# Interface edits in a minibinder against an OmpR/PhoB-type domain

The target is an OmpR/PhoB-type domain-containing protein from Eubacteriales, and the sequence used may represent just one domain. The site spans helical surface, short strands and the adjoining loops, and it mixes charged, polar and nonpolar side chains.

Target sequence: MRVNLSNSSLQNRYFQEQEEVIQMSGMNEHLLNFKGLMIDEVQRVIIRENQEIELTYTEFEILKLFAKHPGIVFSKEQIYDIVWKESYSGDYNIVMSHIRNIREKIEDNPSKPSYIQTVWGVGYRFNKNLIA

The binder is an 80-residue design that meets this site with three helices.

Starting sequence: MLSSEEMRRLYDRLSPAQQRRMQRKFDRIEARLFVIYLRMSRELRARGDKEGEEELNRLFNRLENLMAELVAEYVRRESQ

Folding the sequences together gives this model.
Amino acid sequence: MRVNLSNSSLQNRYFQEQEEVIQMSGMNEHLLNFKGLMIDEVQRVIIRENQEIELTYTEFEILKLFAKHPGIVFSKEQIYDIVWKESYSGDYNIVMSHIRNIREKIEDNPSKPSYIQTVWGVGYRFNKNLIA
Amino acid sequence: MLSSEEMRRLYDRLSPAQQRRMQRKFDRIEARLFVIYLRMSRELRARGDKEGEEELNRLFNRLENLMAELVAEYVRRESQ
Repeated sequence: MRVNLSNSSLQNRYFQEQEEVIQMSGMNEHLLNFKGLMIDEVQRVIIRENQEIELTYTEFEILKLFAKHPGIVFSKEQIYDIVWKESYSGDYNIVMSHIRNIREKIEDNPSKPSYIQTVWGVGYRFNKNLIA
Repeated sequence: MLSSEEMRRLYDRLSPAQQRRMQRKFDRIEARLFVIYLRMSRELRARGDKEGEEELNRLFNRLENLMAELVAEYVRRESQ
């Protein structure tokens, strides 16, 4: 059964509005934009100043965790448990090695990091002041 | 050695001004240590010395843990 022209017009507008809402609500859902840094969660791509940056799988997961929660301080234990997805009694210290590697790859000056900051005695956080 | 949760509680006892002062102090120390780390890491990587890179990472992990102990002592003194 076909909708007449009048109903067809309203139905088309309704579908267009739904498509626009869905598209807008999900348009940048997988993109995390910061000053000088863009992260695509789905394609697992990182762009720093028009250059694609290659991270290992684990380095990407750690960066993604931080970028999705700007300003939230995570301890190395929390980072390990979330990223490795297990409470294995491993060496949480490997988190520190990964942070150093990430900083070397994404920071303009890794010795004075602006994206991933150390909160002394507590853990690490992503700088919320860099949200684009 | 204090747990991360115990350290968080000590940290929270500091005023925001005290927290900023502590952060500046230890950020400067970290910056100097990280310059040394990057230099050594790049030399070992250039040689393909993967065992050396792993050893360097373990050493710096120990240094950062010792830094956490120094922070704990600093916080205790500031909160008295």

All structures and binding effects described here come from computation, not experiment. Each trial makes one edit to the template, meaning the best design so far, and is compared with it. Edits always refer to binder residues.

## Helices 2 and 3 along the Arg100 and Trp120 surface

Trial 1 tests N57D in helix 3, where Asn57 hydrogen-bonds to target Arg100 through both side chain and backbone. The edit is predicted to be detrimental to binding and is dropped. Asp57 forms a salt bridge with Arg100 and touches target Asn93, but the backbone bond disappears, and binder Met22 and Gln23 lose contacts with target Trp120. The new charge pair apparently does not repay these losses.

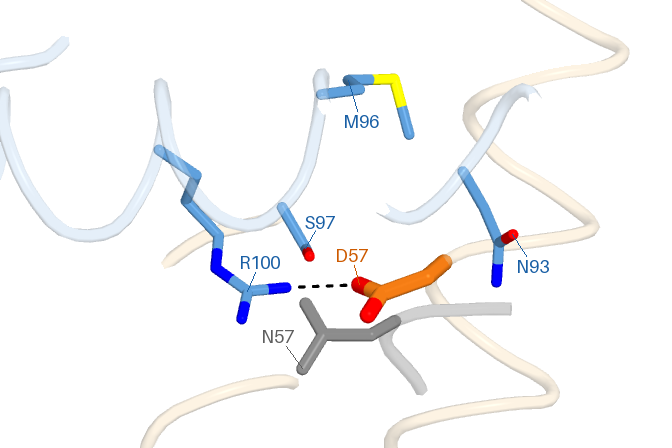
N57D beside target Asn93, Met96, Ser97 and Arg100, with the old side chain in gray, the new one in orange and target residues in blue. Each close-up shows one of several predicted models, with close polar atoms joined by dashes; the text goes by what most predictions agree on, which may be fewer bonds.

Trial 2 introduces E30P in helix 2. Glu30 forms a salt bridge with target Arg103, hydrogen-bonds to Thr118 and lies against Trp120. Modelling suggests much poorer binding, and the template stands. Pro30 retains only the Trp120 contact, while binder Met22 and Gln23 stop packing against that ring. Proline lacks a backbone NH, so helix distortion may compound the loss of polar contacts.

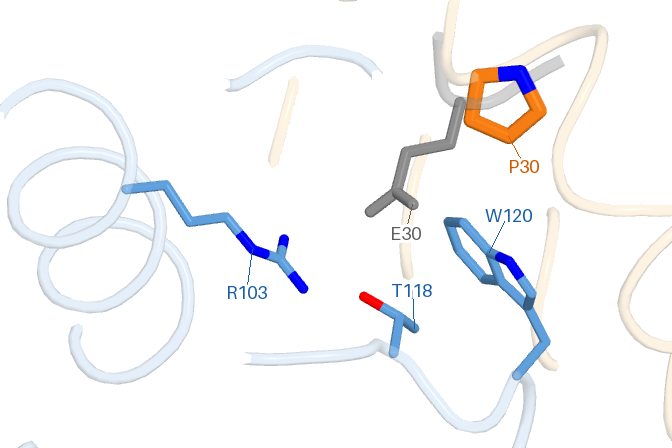
E30P with target Arg103, Thr118 and Trp120.

Trial 3 makes F60M in helix 3, where Phe60 only grazes target Arg100. Per the model, the edit probably enhances recognition of the target, and it is carried forward. Met60 settles against Arg100, and binder Asn57 gains a hydrogen bond to target Ser97. A flexible methionine plausibly fits along the arginine side chain more easily than a rigid ring does.

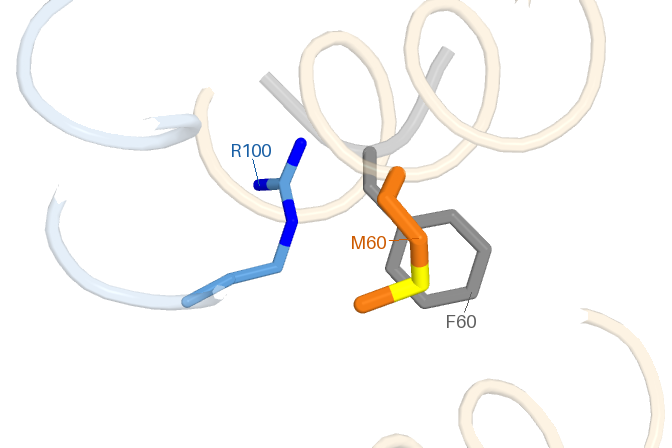
F60M with target Arg100.

Trial 4 tests A68N, at a helix 3 position with no persistent target contact. Against the template, which now contains Met60, predicted binding is about the same, so Ala68 stays. Asn68 touches target Trp120 and Gly121 and hydrogen-bonds to the Gly121 backbone. These additions may only offset the cost of removing water from the amide.

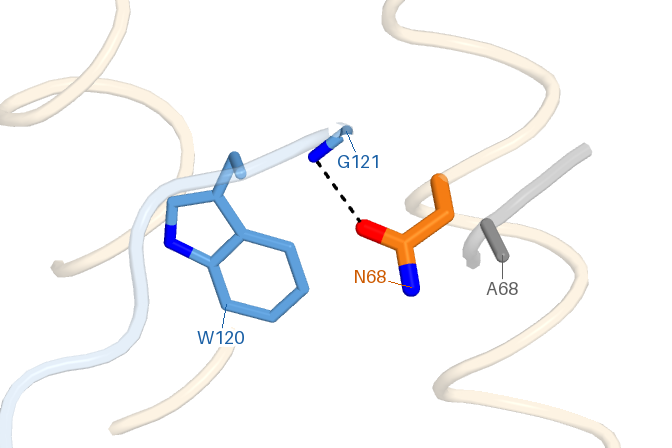
A68N with target Trp120 and Gly121.

Trial 5 examines E64A in helix 3. Glu64 rests on target Met96 and forms a salt bridge with Arg100. Once the edit is introduced, the design is expected to bind far more weakly, and Glu64 is retained. Ala64 still reaches Met96 but cannot pair with Arg100, which suggests that a carboxylate here is important for balancing the arginine's charge.

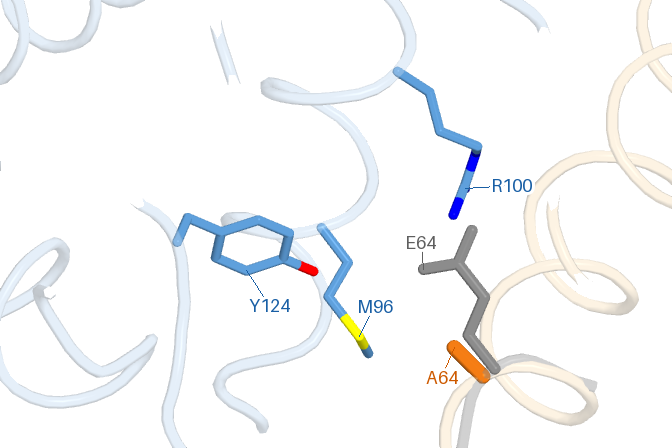
E64A with target Met96, Arg100 and Tyr124.

Trial 6 places D27Y in helix 2, where Asp27 hydrogen-bonds to target Trp120. With this edit, the design is predicted to bind more loosely, and it is set aside. Tyr27 leans on Trp120 and bonds to the target Thr118 backbone, while binder Gln23 loses its own bond to that backbone and binder Glu30 takes up hydrogen bonding to Trp120. The bulky ring may disturb a polar network better suited to a small residue.

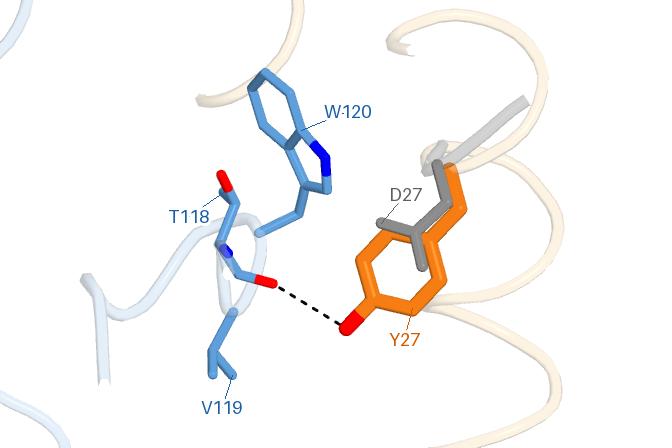
D27Y with target Thr118, Val119 and Trp120.

## The start of helix 1 and the face of helix 2

Trial 7 tests S4D in helix 1, where Ser4 hydrogen-bonds to target Glu77. Applied to the template, the edit is predicted to be neutral and is not adopted. Asp4 bonds to target Ser75, Tyr92 and the Glu77 backbone, but also sits near the negative charge of Glu77. Attraction and repulsion may roughly cancel.

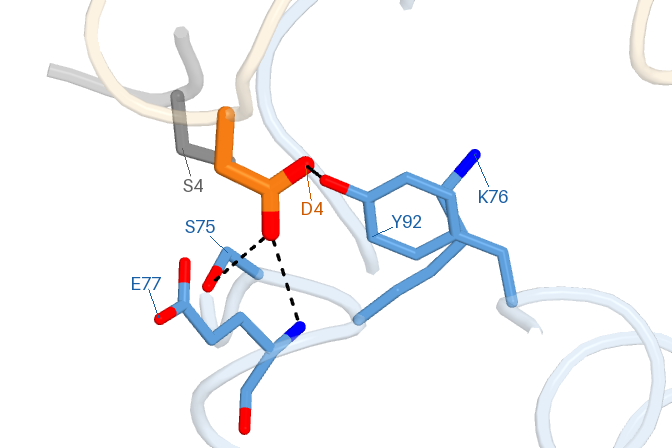
S4D with target Ser75, Lys76, Glu77 and Tyr92.

Trial 8 introduces Q23D in helix 2. Gln23 hydrogen-bonds to the backbone of target Thr118 and Trp120 and also lies against Trp120. The calculation suggests far poorer binding, so Gln23 remains. Asp23 makes only a glancing contact with Trp120. It is shorter than glutamine and has no side-chain donor for backbone carbonyls, which probably explains the loss.

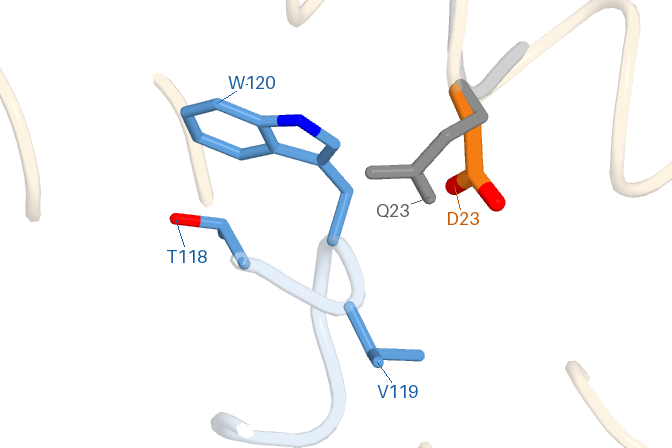
Q23D with target Thr118, Val119 and Trp120.

Trial 9 makes F34Y in helix 2, where Phe34 nestles among target Arg100, Pro110 and Ser111. According to the model, recognition of the target probably improves, and the edit joins F60M in the template. Tyr34 preserves those contacts and adds both packing and a hydrogen bond with target Arg103. The hydroxyl seems to exploit a polar partner at the rim without sacrificing the ring's fit.

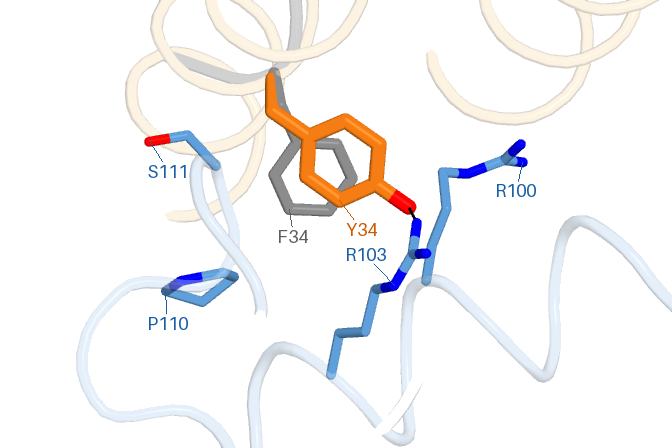
F34Y with target Arg100, Arg103, Pro110 and Ser111.

## Polar and nonpolar positions on helices 2 and 3

Trial 10 applies N57D to the template containing Met60 and Tyr34. Here Asn57 hydrogen-bonds to target Ser97 and Arg100, including a bond from its backbone to the arginine. Relative to this template, the edit is predicted to give a poorer binder and is discarded. Asp57 trades those bonds for an Arg100 salt bridge and contact with target Met96. As in trial 1, binder Met22 and Gln23 lose Trp120 contacts, hinting that the charge shifts how the whole binder sits.

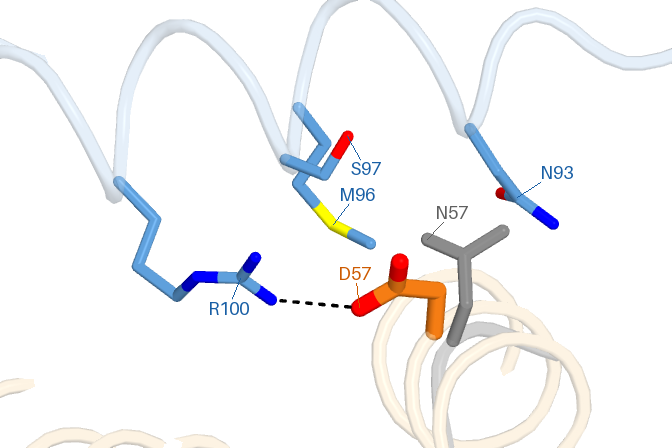
N57D with target Asn93, Met96, Ser97 and Arg100, the old binder superposed on the new pose.

Trial 11 tests F26A in helix 2, where Phe26 lies against target Trp120. With the edit in place, computed binding is neither tighter nor weaker, and the template is unchanged. Ala26 still touches Trp120, so the large ring appears dispensable. Binder Glu30 also loses its salt bridge to target Arg103, suggesting that this bridge alone may not account for the effect of E30P.

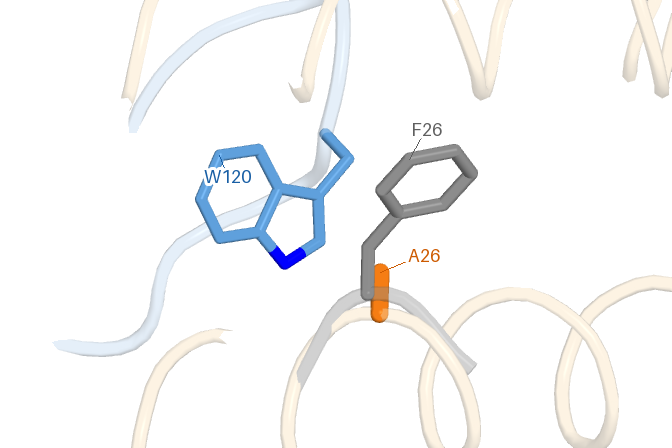
F26A with target Trp120.

Trial 12 examines E55A in helix 3, where Glu55 has no lasting contact with the target. The edited design is expected to bind much like the template, and Glu55 stays. Ala55 likewise contacts nothing on the target, consistent with a position outside the interface.

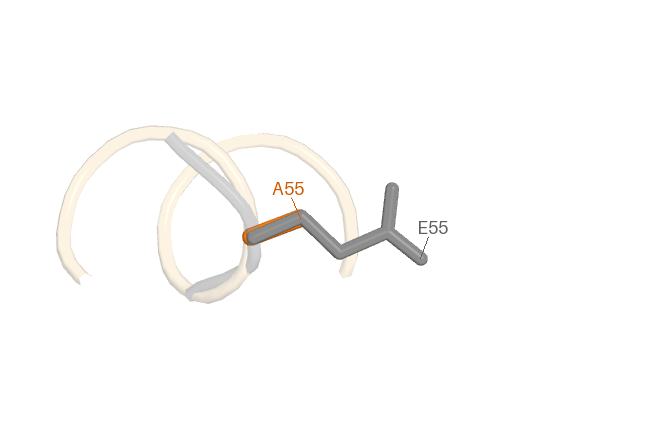
E55A, with no target residue near enough to be drawn.

Trial 13 introduces L38N in helix 2, where Leu38 sits against target Glu104 and Pro110. The edit is predicted to harm binding and is not kept. Asn38 hydrogen-bonds to target Ser111 but gives up both of leucine's contacts, and binder Arg42 loses its salt bridge to Glu104. A short polar side chain is probably a poor cover for the nonpolar proline ring.

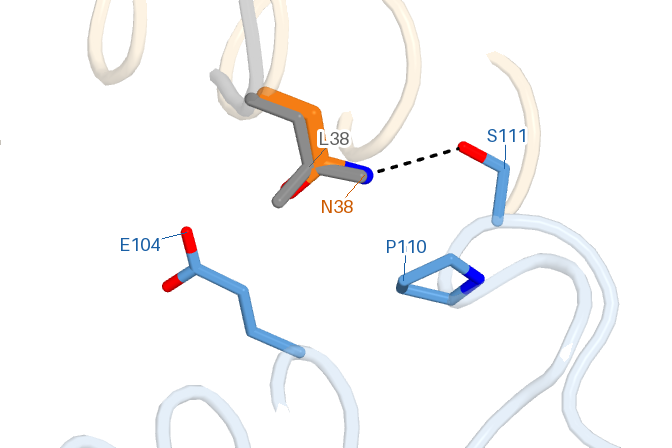
L38N with target Glu104, Pro110 and Ser111.

Trial 14 makes D27N in helix 2, at the aspartate that hydrogen-bonds to target Trp120. Modelling suggests essentially unchanged binding, so Asp27 remains. Asn27 maintains the bond, although binder Gln23 loses its link to the target Thr118 backbone and touches Val119. Taken with D27Y, this implies that compact size and the Trp120 bond matter more here than charge.

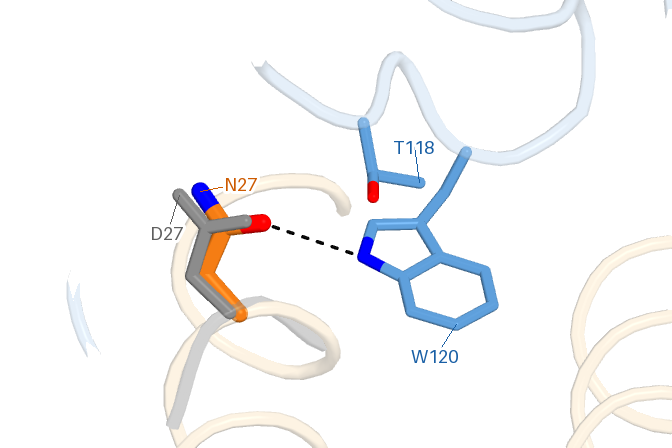
D27N with target Thr118 and Trp120.

## Helix 1 and the contacts around the target helix

Trial 15 tests R8Q in helix 1, where Arg8 rests against target Val122. Per the model, recognition probably stays intact, and the template is left as it is. Gln8 merely brushes Val122, suggesting that neither this contact nor the positive charge contributes much.

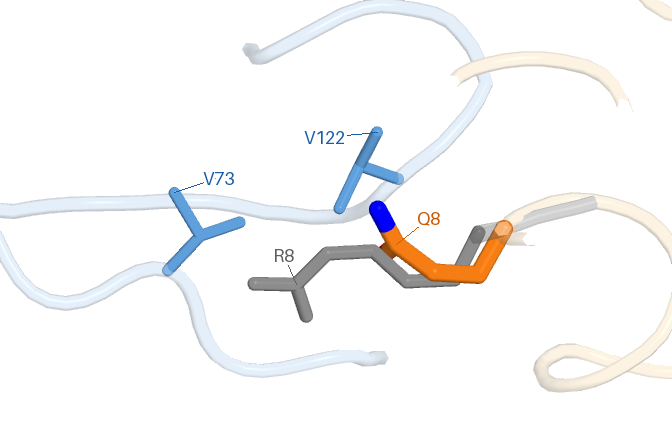
R8Q with target Val73 and Val122.

Trial 16 introduces S4Y in helix 1, replacing the serine that hydrogen-bonds to target Glu77. Compared with the template, the result is predicted to be an equivalent binder and is not adopted. Tyr4 exchanges the bond for contact with target Ser75 and Val122. Since serine, aspartate and tyrosine all fare similarly, this position seems permissive.

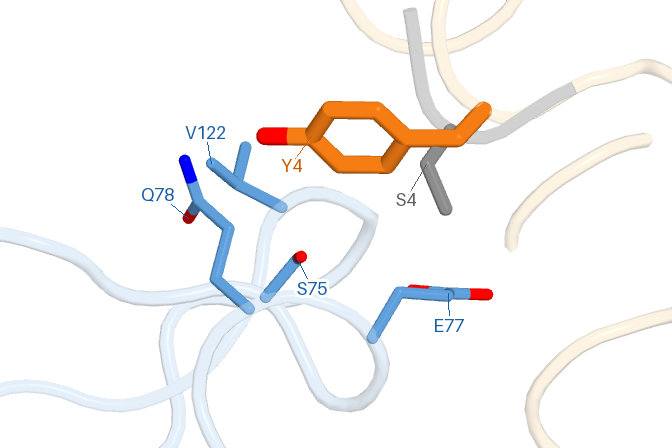
S4Y with target Ser75, Glu77, Gln78 and Val122.

Trial 17 examines N61Q in helix 3. Asn61 touches target Asn93 and Met96 and hydrogen-bonds to Ser97 and Arg100. After the edit, modelled binding is about as strong as before, and Asn61 is retained. Gln61 holds only the Ser97 bond, and binder Asn57 loses its own bond to that serine. The thinner set of contacts does not explain the unchanged outcome.

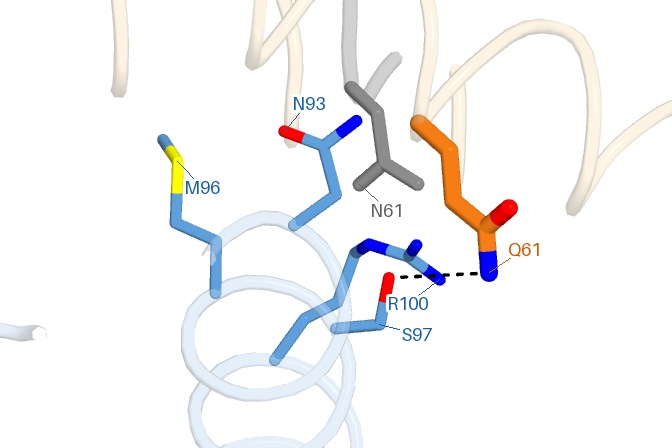
N61Q with target Asn93, Met96, Ser97 and Arg100.

Trial 18 places Y11R in helix 1, where Tyr11 covers target Val119 and Val122. The edited design is predicted to bind about as well as the template, so Tyr11 stays. Arg11 runs along target Gly121 and Val122 and hydrogen-bonds to the Trp120 backbone, while binder Arg8 leaves Val122. The polar gain may balance the lost packing.

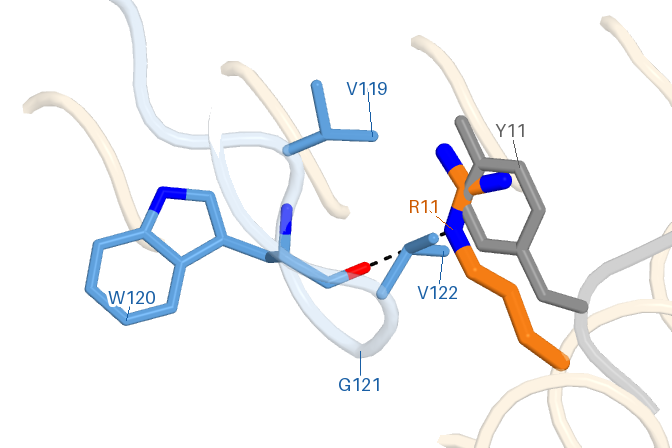
Y11R with target Val119, Trp120, Gly121 and Val122.

Trial 19 tests L38M in helix 2, at the leucine adjoining target Glu104 and Pro110. The edit is predicted to be neutral for binding and is not carried forward. Met38 preserves both contacts. The salt bridge from binder Arg42 to Glu104 disappears, as it does with L38N, so the penalty for asparagine more likely reflects lost nonpolar packing than the broken bridge.

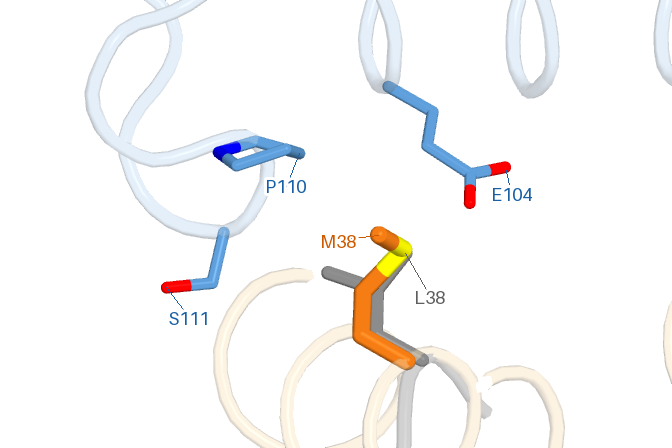
L38M with target Glu104, Pro110 and Ser111.

## The interface as a whole

The best design is the template from trial 9, carrying F34Y+F60M. It is predicted to bind better than the starting design, and its interface is modelled with confidence.

Final sequence: MLSSEEMRRLYDRLSPAQQRRMQRKFDRIEARLYVIYLRMSRELRARGDKEGEEELNRLMNRLENLMAELVAEYVRRESQ

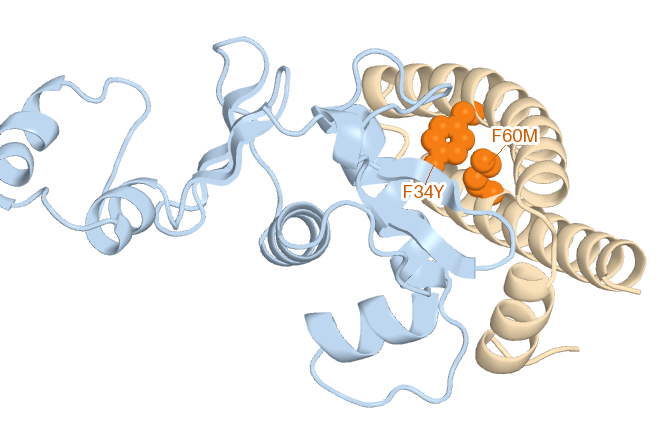
The final complex, with the target in pale blue, the binder in pale orange and the side chains that differ from the start as orange spheres.

The predictions favor a binder that surrounds target Arg100 with complementary chemistry: an acidic side chain at binder position 64, a neutral amide at 57 and a flexible methionine at 60. Nearby, they favor tyrosine at 34, which combines ring packing with a hydrogen bond to target Arg103, and leucine or methionine at 38 against target Pro110.

Around target Thr118 and Trp120, the predictions favor glutamine at binder position 23 to reach the backbone, a small hydrogen-bonding residue at 27 and glutamate at 30. Binder positions 4, 8, 11, 26, 55, 61 and 68 tolerate the substitutions tried, without predicted gain.

The largest predicted penalties come from aspartate at 23, proline at 30 and alanine at 64. Aspartate at 57, tyrosine at 27 and asparagine at 38 are also disfavored, although each makes a new polar contact. Against this target, the predictions reward edits that add to the existing fit, and a new hydrogen bond or salt bridge alone does not assure a gain.